# Mutating a minibinder against glycine cleavage system H protein

The target was the glycine cleavage system H protein from Bacillaceae.

Target sequence: MTNQNFRFTKKHEWVLPLNENRARIGITDHAQQELGDIVFFENGEIGDQLAAEDSIGVIESVKAASEVYSPLTGKIVKVNENLEDEPELINNDPLESGWLLEIEYSHPEELENLLSEADYQSFINEGEE

Starting binder sequence: PTPDERRRARKAARNRRKAEQNFRRVMRGQLRREMGDGPEYEEEIERLVDELAEAFMEMRDAVQNPWLRRQEAKYRAARAQ

The two are predicted to dock like this:
């Protein structure tokens, strides 16, 4: 799959910058494998203002539930409406059709604090949690 | 209750129904793959799905309530300004 400028958190969220103040957010392939078959995600609502590390919502699987945190400070401008009836998109295509939301971020410097793909891979391989 | 409280309650109820519906669909698929995909298995599969769904919904209700309370507190604090 693509290695476009994805950035990562240690809580297994990814960020894909789309332009100077827009980014798409989702969970990683590692996270969806650990969760198992996903049955629900309550997304945020368009217009919600988030600070970095705020909880966006909870992803629920057949065996576990996990909070999803915003990697960036900003406003939700788009949500993936397909997930209400097809939450398994997160399992099947986590980096593309399984995206969760788009944020209009206001603090671009926060991107530079996130992990590169290489650093994220090192983190999950060494910290195995 | 206020109009916002009623809207959030209706959304929570809809979300709860969606989560259960999706859980049942996923579990039927798993059980059919494990037990067999024929009419002779459907009654037992549905009984097992009912039991599993009851346990899942109990777990979900426990988890979702703390999360919803945190979200409400954050929104209330932001709007109190």
């Amino acid at each position: 799959m693509t290695n476009q400028n994805f950035r990562f958190t240690k809580k297994h969220e990814w960020v894909l910058p789309l332009n100077e103040n827009r980014a798409r957010i989702g969970i990683t392939d590692h996270a969806q494998q650990e969760l198992g078959d996903i049955v629900f995600f309550e997304n945020g609502e368009i217009g919600d203002q988030l600070a970095a590390e705020d909880s966006i919502g909870v992803i629920e699987s057949v065996k576990a539930a996990s909070e999803v945190y915003s990697p960036l400070t900003g406003k939700i401008v788009k949500v993936n409406e397909n997930l209400e009836d097809e939450p398994e998109l997160i399992n099947n295509d986590p980096l593309e059709s399984g995206w969760l939301l788009e944020i209009e971020y206001s603090h671009p410097e926060e991107l530079e604090n996130l992990l590169s793909e290489a650093d994220y891979q090192s983190f999950i391989n060494e910290g195995e949690e | 209750p206020t109009p916002d409280e009623r809207r959030r309650a209706r959304k929570a109820a809809r979300n709860r129904r969606k989560a259960e519906q999706n859980f049942r669909r996923v579990m039927r698929g798993q059980l059919r793959r494990e037990m067999g995909d024929g009419p002779e298995y459907e009654e037992e599969i549905e009984r097992l799905v009912d039991e599993l769904a009851e346990a899942f919904m109990e777990m979900r209700d426990a988890v979702q309530n703390p999360w919803l309370r945190r979200q409400e507190a954050k929104y209330r604090a932001a709007r109190a300004q």

All structures were computed, as was each verdict on whether a mutation strengthened, weakened or maintained binding; nothing was measured.

## The two binder helices and the target's acidic residues

The first candidate changed valine 63 to serine in the binder's second helix, and this was predicted to be tolerated. Val63 had only grazed target Ala65, and the smaller, polar serine made no lasting contact, so there was probably little to lose. The starting design remained the parent, meaning the best design so far, from which each candidate was made and against which it was judged.

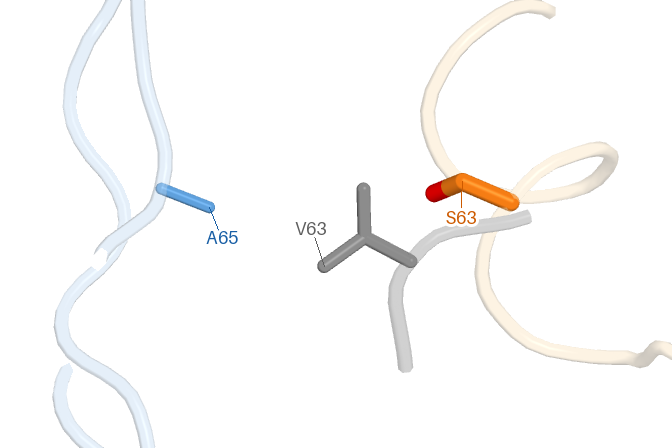
Valine 63 to serine near target Ala65, with the old side chain in gray, the new one in orange and the target in blue. Here and below, any dashes link polar atoms that lie close in one sampled model; the description keeps to bonds found in a majority of the models.

The second candidate combined lysine 18 to tyrosine, in the first helix, with arginine 60 to lysine, in the second, and was predicted to impair binding. Lys18 had rested against target Phe40 while forming a salt bridge with Asp85. Tyrosine gave up both and leaned on target Glu84 instead, whereas Lys60 preserved the arginine's interactions with target Glu60. Position 18 was thus the likelier cause, since lysine offers both a hydrocarbon stem for a ring and a charged tip for an acid. Neither mutation was kept.

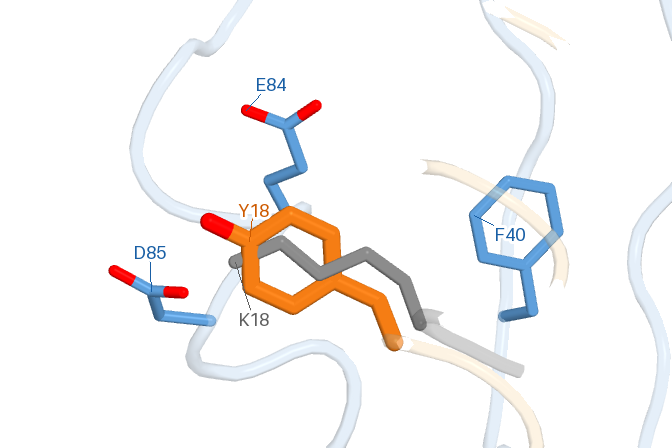
Lysine 18 to tyrosine, with target Phe40, Glu84 and Asp85.

Arginine 7 to glutamate, together with lysine 74 to tyrosine, was predicted to leave binding about the same. Arg7, early in the first helix, had only brushed target Glu45, while Lys74, late in the second, had formed a salt bridge with target Asp54. Neither replacement held a steady contact, and the binder shifted on the target. That salt bridge appeared dispensable here, but the parent stayed.

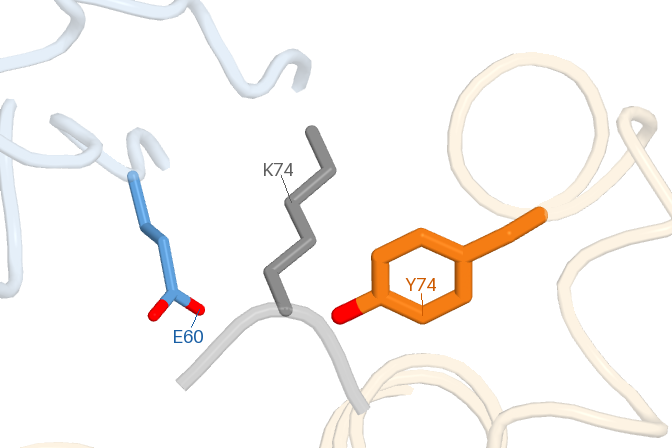
Lysine 74 to tyrosine, with target Glu60 drawn and the old binder overlaid on the new pose.

The next candidate carried proline 1 to methionine and lysine 11 to arginine, a pair predicted to be tolerated. Neither residue at the binder's N terminus engaged the target. In the first helix, Arg11 retained the lysine's salt bridge with target Glu45 and added a hydrogen bond to the backbone of Asn43. The extra bond brought no evident benefit, and the pair was set aside.

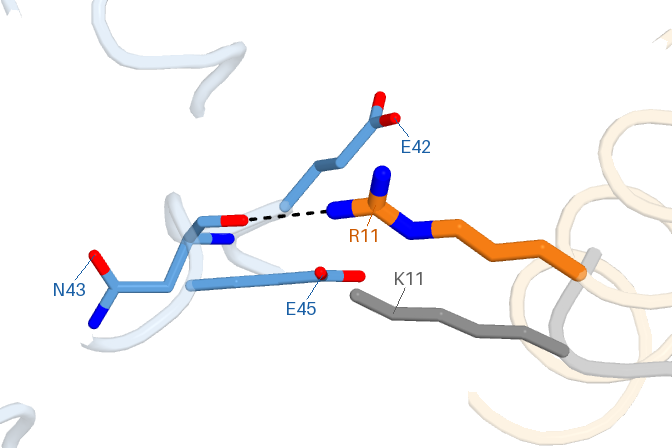
Lysine 11 to arginine, with target Glu42, Asn43 and Glu45.

Changing leucine 68 to tyrosine was predicted to be neutral. Neither side chain at this second-helix position made sustained contact with the target, which probably left the new ring and hydroxyl with nothing to contribute. Leucine was retained.

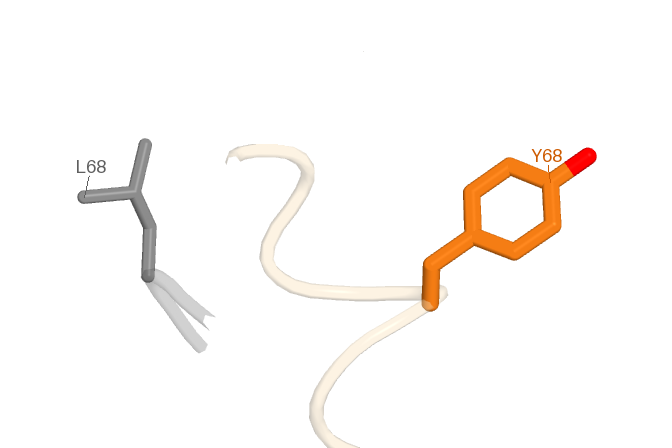
Leucine 68 to tyrosine, with the old binder overlaid on the new pose and no target residue near enough to draw.

## Around target Val39 and Phe40

Asparagine 15 to leucine, in the first helix, was predicted to be damaging. Asn15 had lain against target Phe40 and hydrogen-bonded to Glu42. Leucine still touched the ring and also reached target Glu84, but its nonpolar side chain could not supply the hydrogen bond. Binder Lys18 lost its own contact with Phe40 as well. A bulkier hydrophobic group seemed a poor match for a ring bordered by acids, and the mutation was dropped.

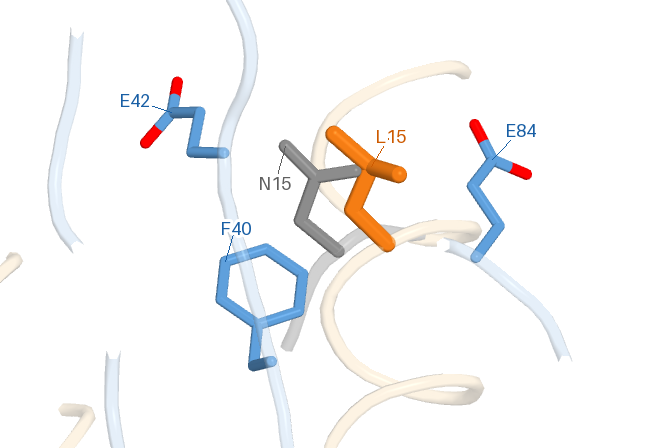
Asparagine 15 to leucine, with target Phe40, Glu42 and Glu84.

One helical turn along, alanine 19 to tyrosine was predicted to impair binding. The alanine's methyl group had sat against target Phe40, while tyrosine spread across Val39, Phe40 and Glu60. At the same time, binder Phe56 lost touch with target Val39, and binder Arg60 no longer lay against target Glu60. The large ring probably gained its contacts by crowding out those of the second helix. The parent was unchanged.

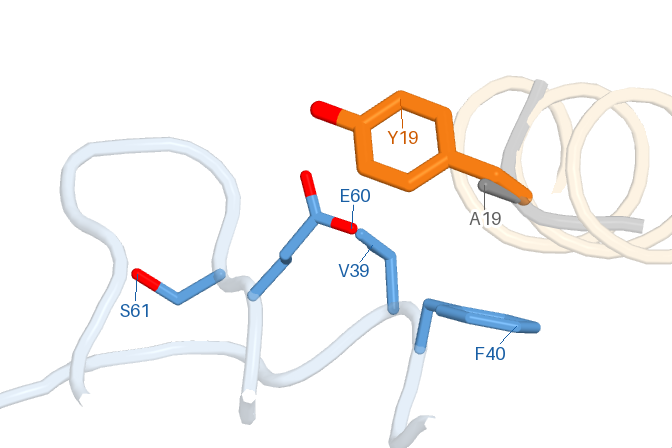
Alanine 19 to tyrosine, with target Val39, Phe40, Glu60 and Ser61.

A candidate pairing alanine 19 to serine with leucine 52 to arginine was predicted to improve binding. Ser19 kept the contact with target Phe40 and added a hydrogen bond to Glu60, while position 52, in the second helix, had no stable target partner before or after. The binder also shifted: its Met59 met target Ala64 and its Arg69 paired with target Glu67, although its Arg25 lost a salt bridge with target Glu88. A small hydroxyl-bearing residue plausibly suited the space between ring and acid, but an indirect effect of Arg52 could not be excluded. Both mutations entered the new parent.

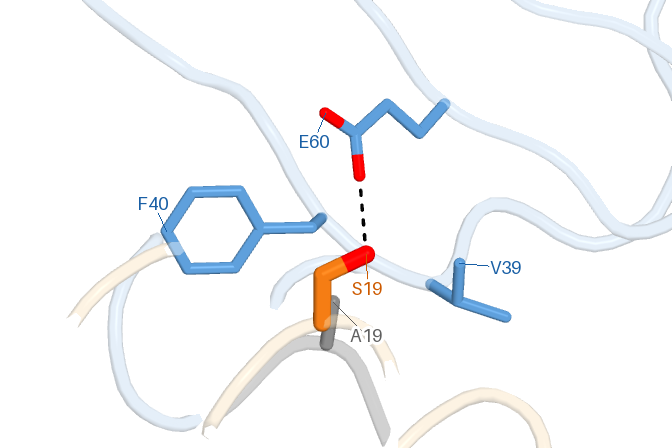
Alanine 19 to serine, with target Val39, Phe40 and Glu60.

Phenylalanine 23 to methionine, combined with arginine 69 to tyrosine, was predicted to be damaging. In the first helix, Met23 touched target Val39 and Val62 just as phenylalanine had, while in the second, Tyr69 gave up the salt bridge with target Glu67. The pose moved, separating binder Met27 from target Val62 and binder Met59 from target Ala64. New contacts from binder Arg14 and Lys18 to target Glu84, and the return of binder Arg25 to target Glu88, apparently did not compensate. A rigid ring may have seated the binder better than flexible methionine, but the mutations were not tested separately. Both were discarded.

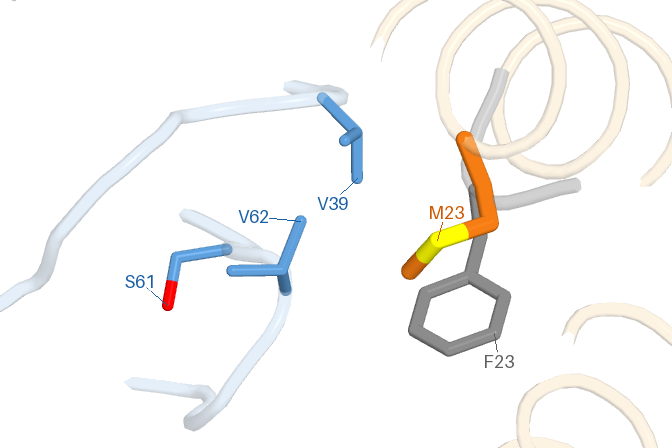
Phenylalanine 23 to methionine, with target Val39, Ser61 and Val62.

Asparagine 15 to glutamine was predicted to impair binding. In this parent, Asn15 touched target Phe40 without its earlier hydrogen bond, and glutamine did likewise. The differences lay elsewhere: binder Met59 and Arg69 let go of target Ala64 and Glu67, while binder Lys18 and Arg25 picked up target Glu84 and Glu88. As with leucine, extra bulk at position 15 may have disturbed other parts of the interface. Asparagine stayed.

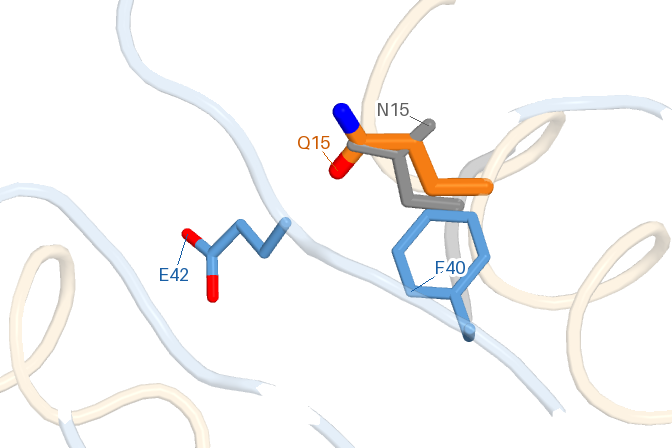
Asparagine 15 to glutamine, with target Phe40 and Glu42.

## The target's strands and their charged borders

Arginine 69 to glutamate, a charge reversal in the second helix, was predicted to be advantageous. The salt bridge with target Glu67 disappeared and Glu69 found no steady partner, so the local contacts did not explain the result. Elsewhere, binder Asn15 regained its hydrogen bond to target Glu42, and both Asn15 and binder Gln64 settled against that residue. The benefit may therefore have been indirect, through a closer fit around Glu42. This candidate became the parent.

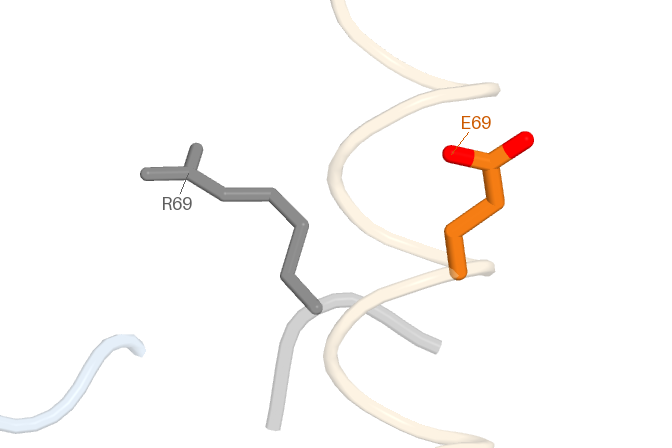
Arginine 69 to glutamate, with the old binder overlaid on the new pose and no target residue near enough to draw.

Lysine 11 to arginine, now made alone, was predicted to have little effect on binding. Arginine again kept the salt bridge with target Glu45 and reached the backbone of Asn43. Binder Arg14 gained a salt bridge with target Glu84, while binder Trp67 lost contact with target Ile56. Either positive residue seemed adequate at position 11, and lysine remained.

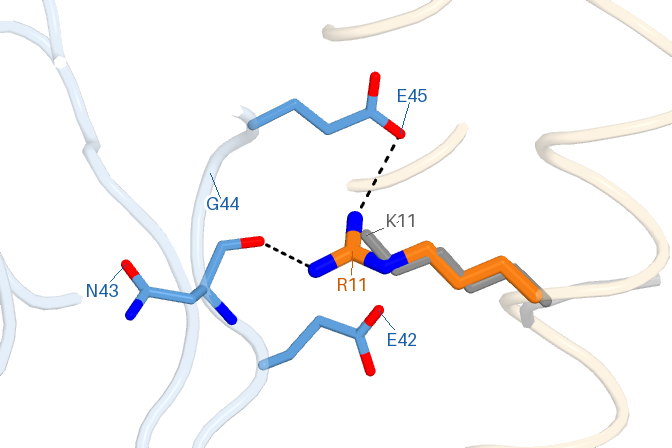
Lysine 11 to arginine, with target Glu42, Asn43, Gly44 and Glu45.

In the second helix, glutamine 64 to valine was predicted to improve binding. Gln64 had hydrogen-bonded to target Glu42 and lain against both Glu42 and Val58. Valine surrendered the bond but nestled among target Glu42, Val58 and Glu60. Binder Arg60 gained a salt bridge with Glu42, although binder Asn15 no longer pressed against that residue. A compact nonpolar group probably suited Val58 and the glutamates' hydrocarbon stems while leaving their charged ends available to arginine. Val64 was carried forward in the new parent.

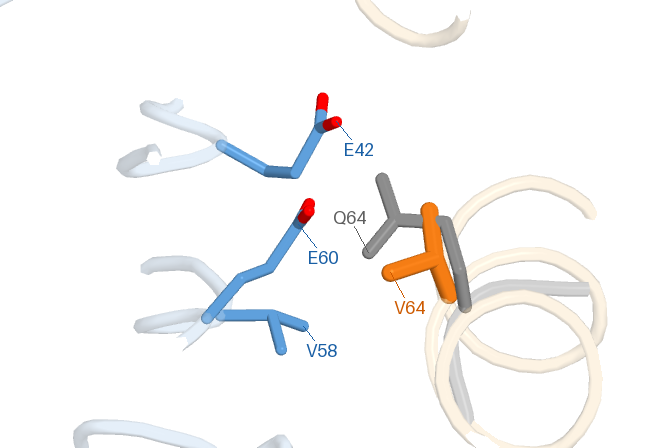
Glutamine 64 to valine, with target Glu42, Val58 and Glu60.

Methionine 59 to phenylalanine, on the same helix, was predicted to be tolerated. Met59 had covered target Ala64 and Ala65. The ring covered these and extended to target Lys63, and binder Phe56 came into contact with target Glu60. Methionine may already have buried most of what this small patch offered, and the parent kept it.

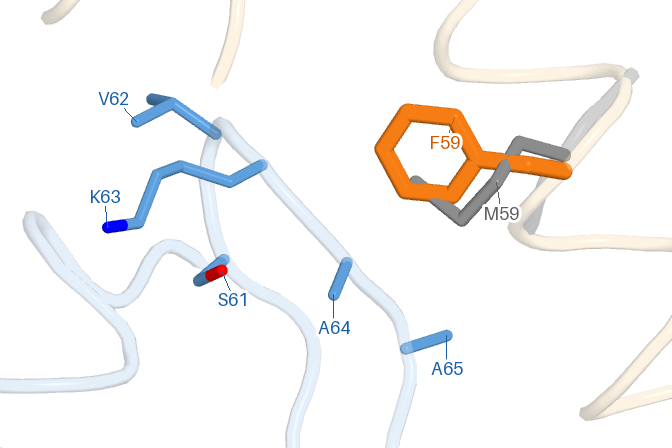
Methionine 59 to phenylalanine, with target Ser61, Val62, Lys63, Ala64 and Ala65.

For arginine 14 to tyrosine, in the first helix, the prediction was essentially unchanged binding. Arg14 had formed a salt bridge with target Glu84, whereas tyrosine lay against the same glutamate and hydrogen-bonded to it. One way of engaging the acid appeared to substitute for the other. The mutation was not adopted.

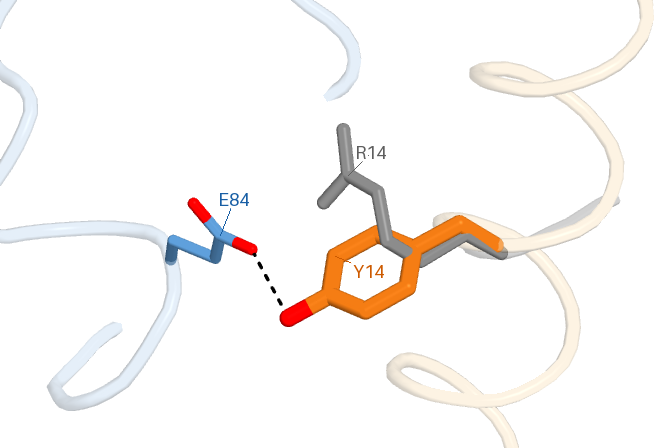
Arginine 14 to tyrosine, with target Glu84.

Asparagine 15 to serine was predicted to be tolerated. Serine maintained the contact with target Phe40 but lacked the hydrogen bond to Glu42. Set beside the leucine and glutamine candidates, this suggested that small size mattered more than that bond, although each had been made in a different parent. Asn15 remained in place.

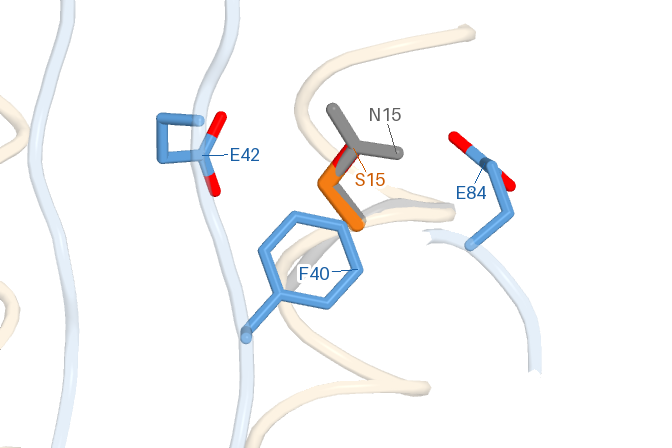
Asparagine 15 to serine, with target Phe40, Glu42 and Glu84.

## Around target Val58 and Val62

Tryptophan 67 to arginine, in the second helix, was predicted to preserve binding. The indole had stretched over target Glu42, Ile56, Gly57 and Val58 and hydrogen-bonded to Ser55. Arginine kept the Ser55 bond and the Gly57 contact and added a hydrogen bond to the backbone of Ile56, while binder Val64 lost touch with target Glu60. Polar bonding and a positive charge near an acidic surface may have offset the reduced packing. The parent retained tryptophan.

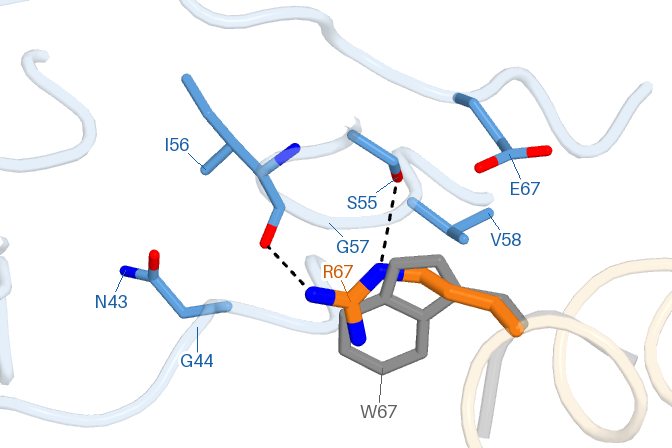
Tryptophan 67 to arginine, with target residues including Ser55, Ile56, Gly57 and Val58.

A candidate joining valine 26 to tyrosine with valine 64 to serine was predicted to impair binding severely. In the first helix, Tyr26 kept the valine's contacts with target Asp37, Val39 and Val62 and hydrogen-bonded to Asp37, but binder Gln30 lost its own bond to Asp37 and binder Met27 left Val62. Ser64 held none of the valine's contacts with target Glu42, Val58 and Glu60. Farther away, binder Lys11 gained contacts with target Asn43 and Glu45, binder Arg8 left Glu45, and binder Lys18 settled against target Glu84. Crowding at position 26 and lost nonpolar contact at position 64 could both have contributed. Neither mutation was kept.

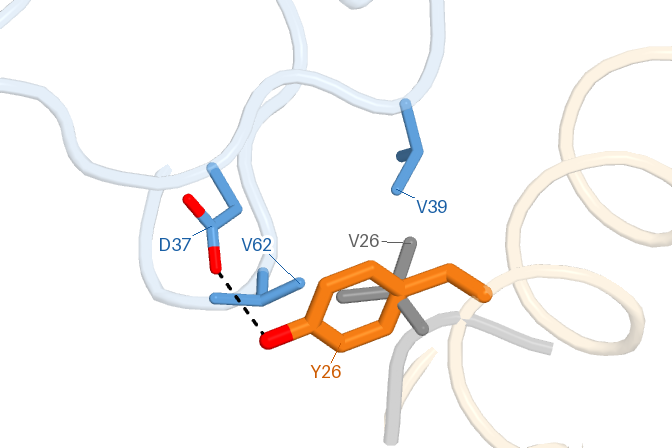
Valine 26 to tyrosine, with target Asp37, Val39 and Val62.

Arginine 60 to lysine with valine 63 to leucine, both in the second helix, was predicted to be neutral. Lys60 reproduced the salt bridges with target Glu42 and Glu60, consistent with position 18 having caused the loss in the second candidate. Val63 by now touched target Val58 and Ala65, and leucine extended that reach to Ser66 and Glu67 without evident gain. The parent stood.

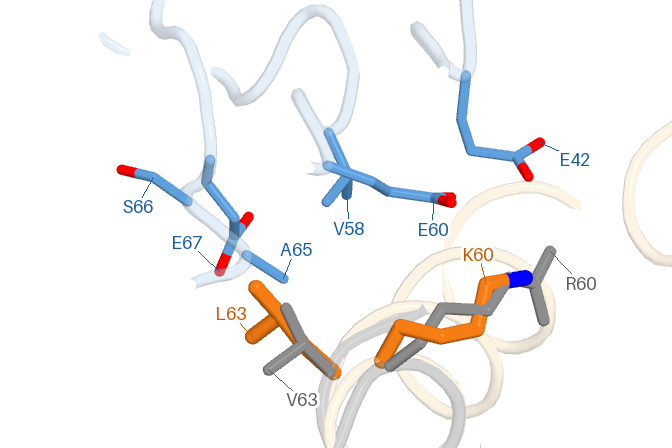
Valine 63 to leucine and arginine 60 to lysine, with target Glu42, Val58, Glu60, Ala65, Ser66 and Glu67.

## The interface as a whole

The best design was the candidate that introduced glutamine 64 to valine, having inherited alanine 19 to serine, leucine 52 to arginine and arginine 69 to glutamate. It was predicted to bind far better than the starting design, and its interface was modelled with confidence.

Final binder sequence: PTPDERRRARKAARNRRKSEQNFRRVMRGQLRREMGDGPEYEEEIERLVDERAEAFMEMRDAVVNPWLERQEAKYRAARAQ

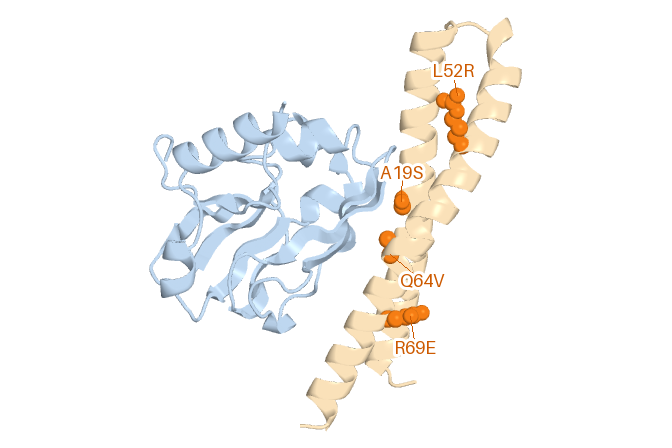
The final complex, with the target in pale blue, the binder in pale orange and the side chains that differ from the start as orange spheres.

The predictions favored a binder that covered the target's nonpolar patches with closely fitting side chains. On the first helix, Phe23, Val26 and Met27 gathered around target Val62, Asn22 bonded to the backbone of target Val39, and Gln30 to target Asp37. Beside target Phe40, the preference was for small polar residues, asparagine or serine at binder position 15 and probably serine at 19, with lysine at 18. On the second helix, compact, nonpolar Val64 was favored against target Val58, while Met59, Val63 and Trp67 covered the adjoining surface and accepted some substitution.

Positive binder residues met the surrounding acids: Lys18 faced target Glu84 and Asp85, position 60 faced target Glu42 and Glu60, and position 11 faced target Glu45. Lysine or arginine appeared to serve at the latter two. Not every salt bridge was worth keeping, however, as glutamate was favored at binder position 69 despite having no partner.

The predictions argued against added bulk at binder positions 15 and 19. Less certainly, because the mutations came in pairs, they disfavored tyrosine at 18 or 26, methionine at 23 and serine at 64. Extra contacts at one position were not enough to improve predicted binding, particularly when neighboring residues lost theirs.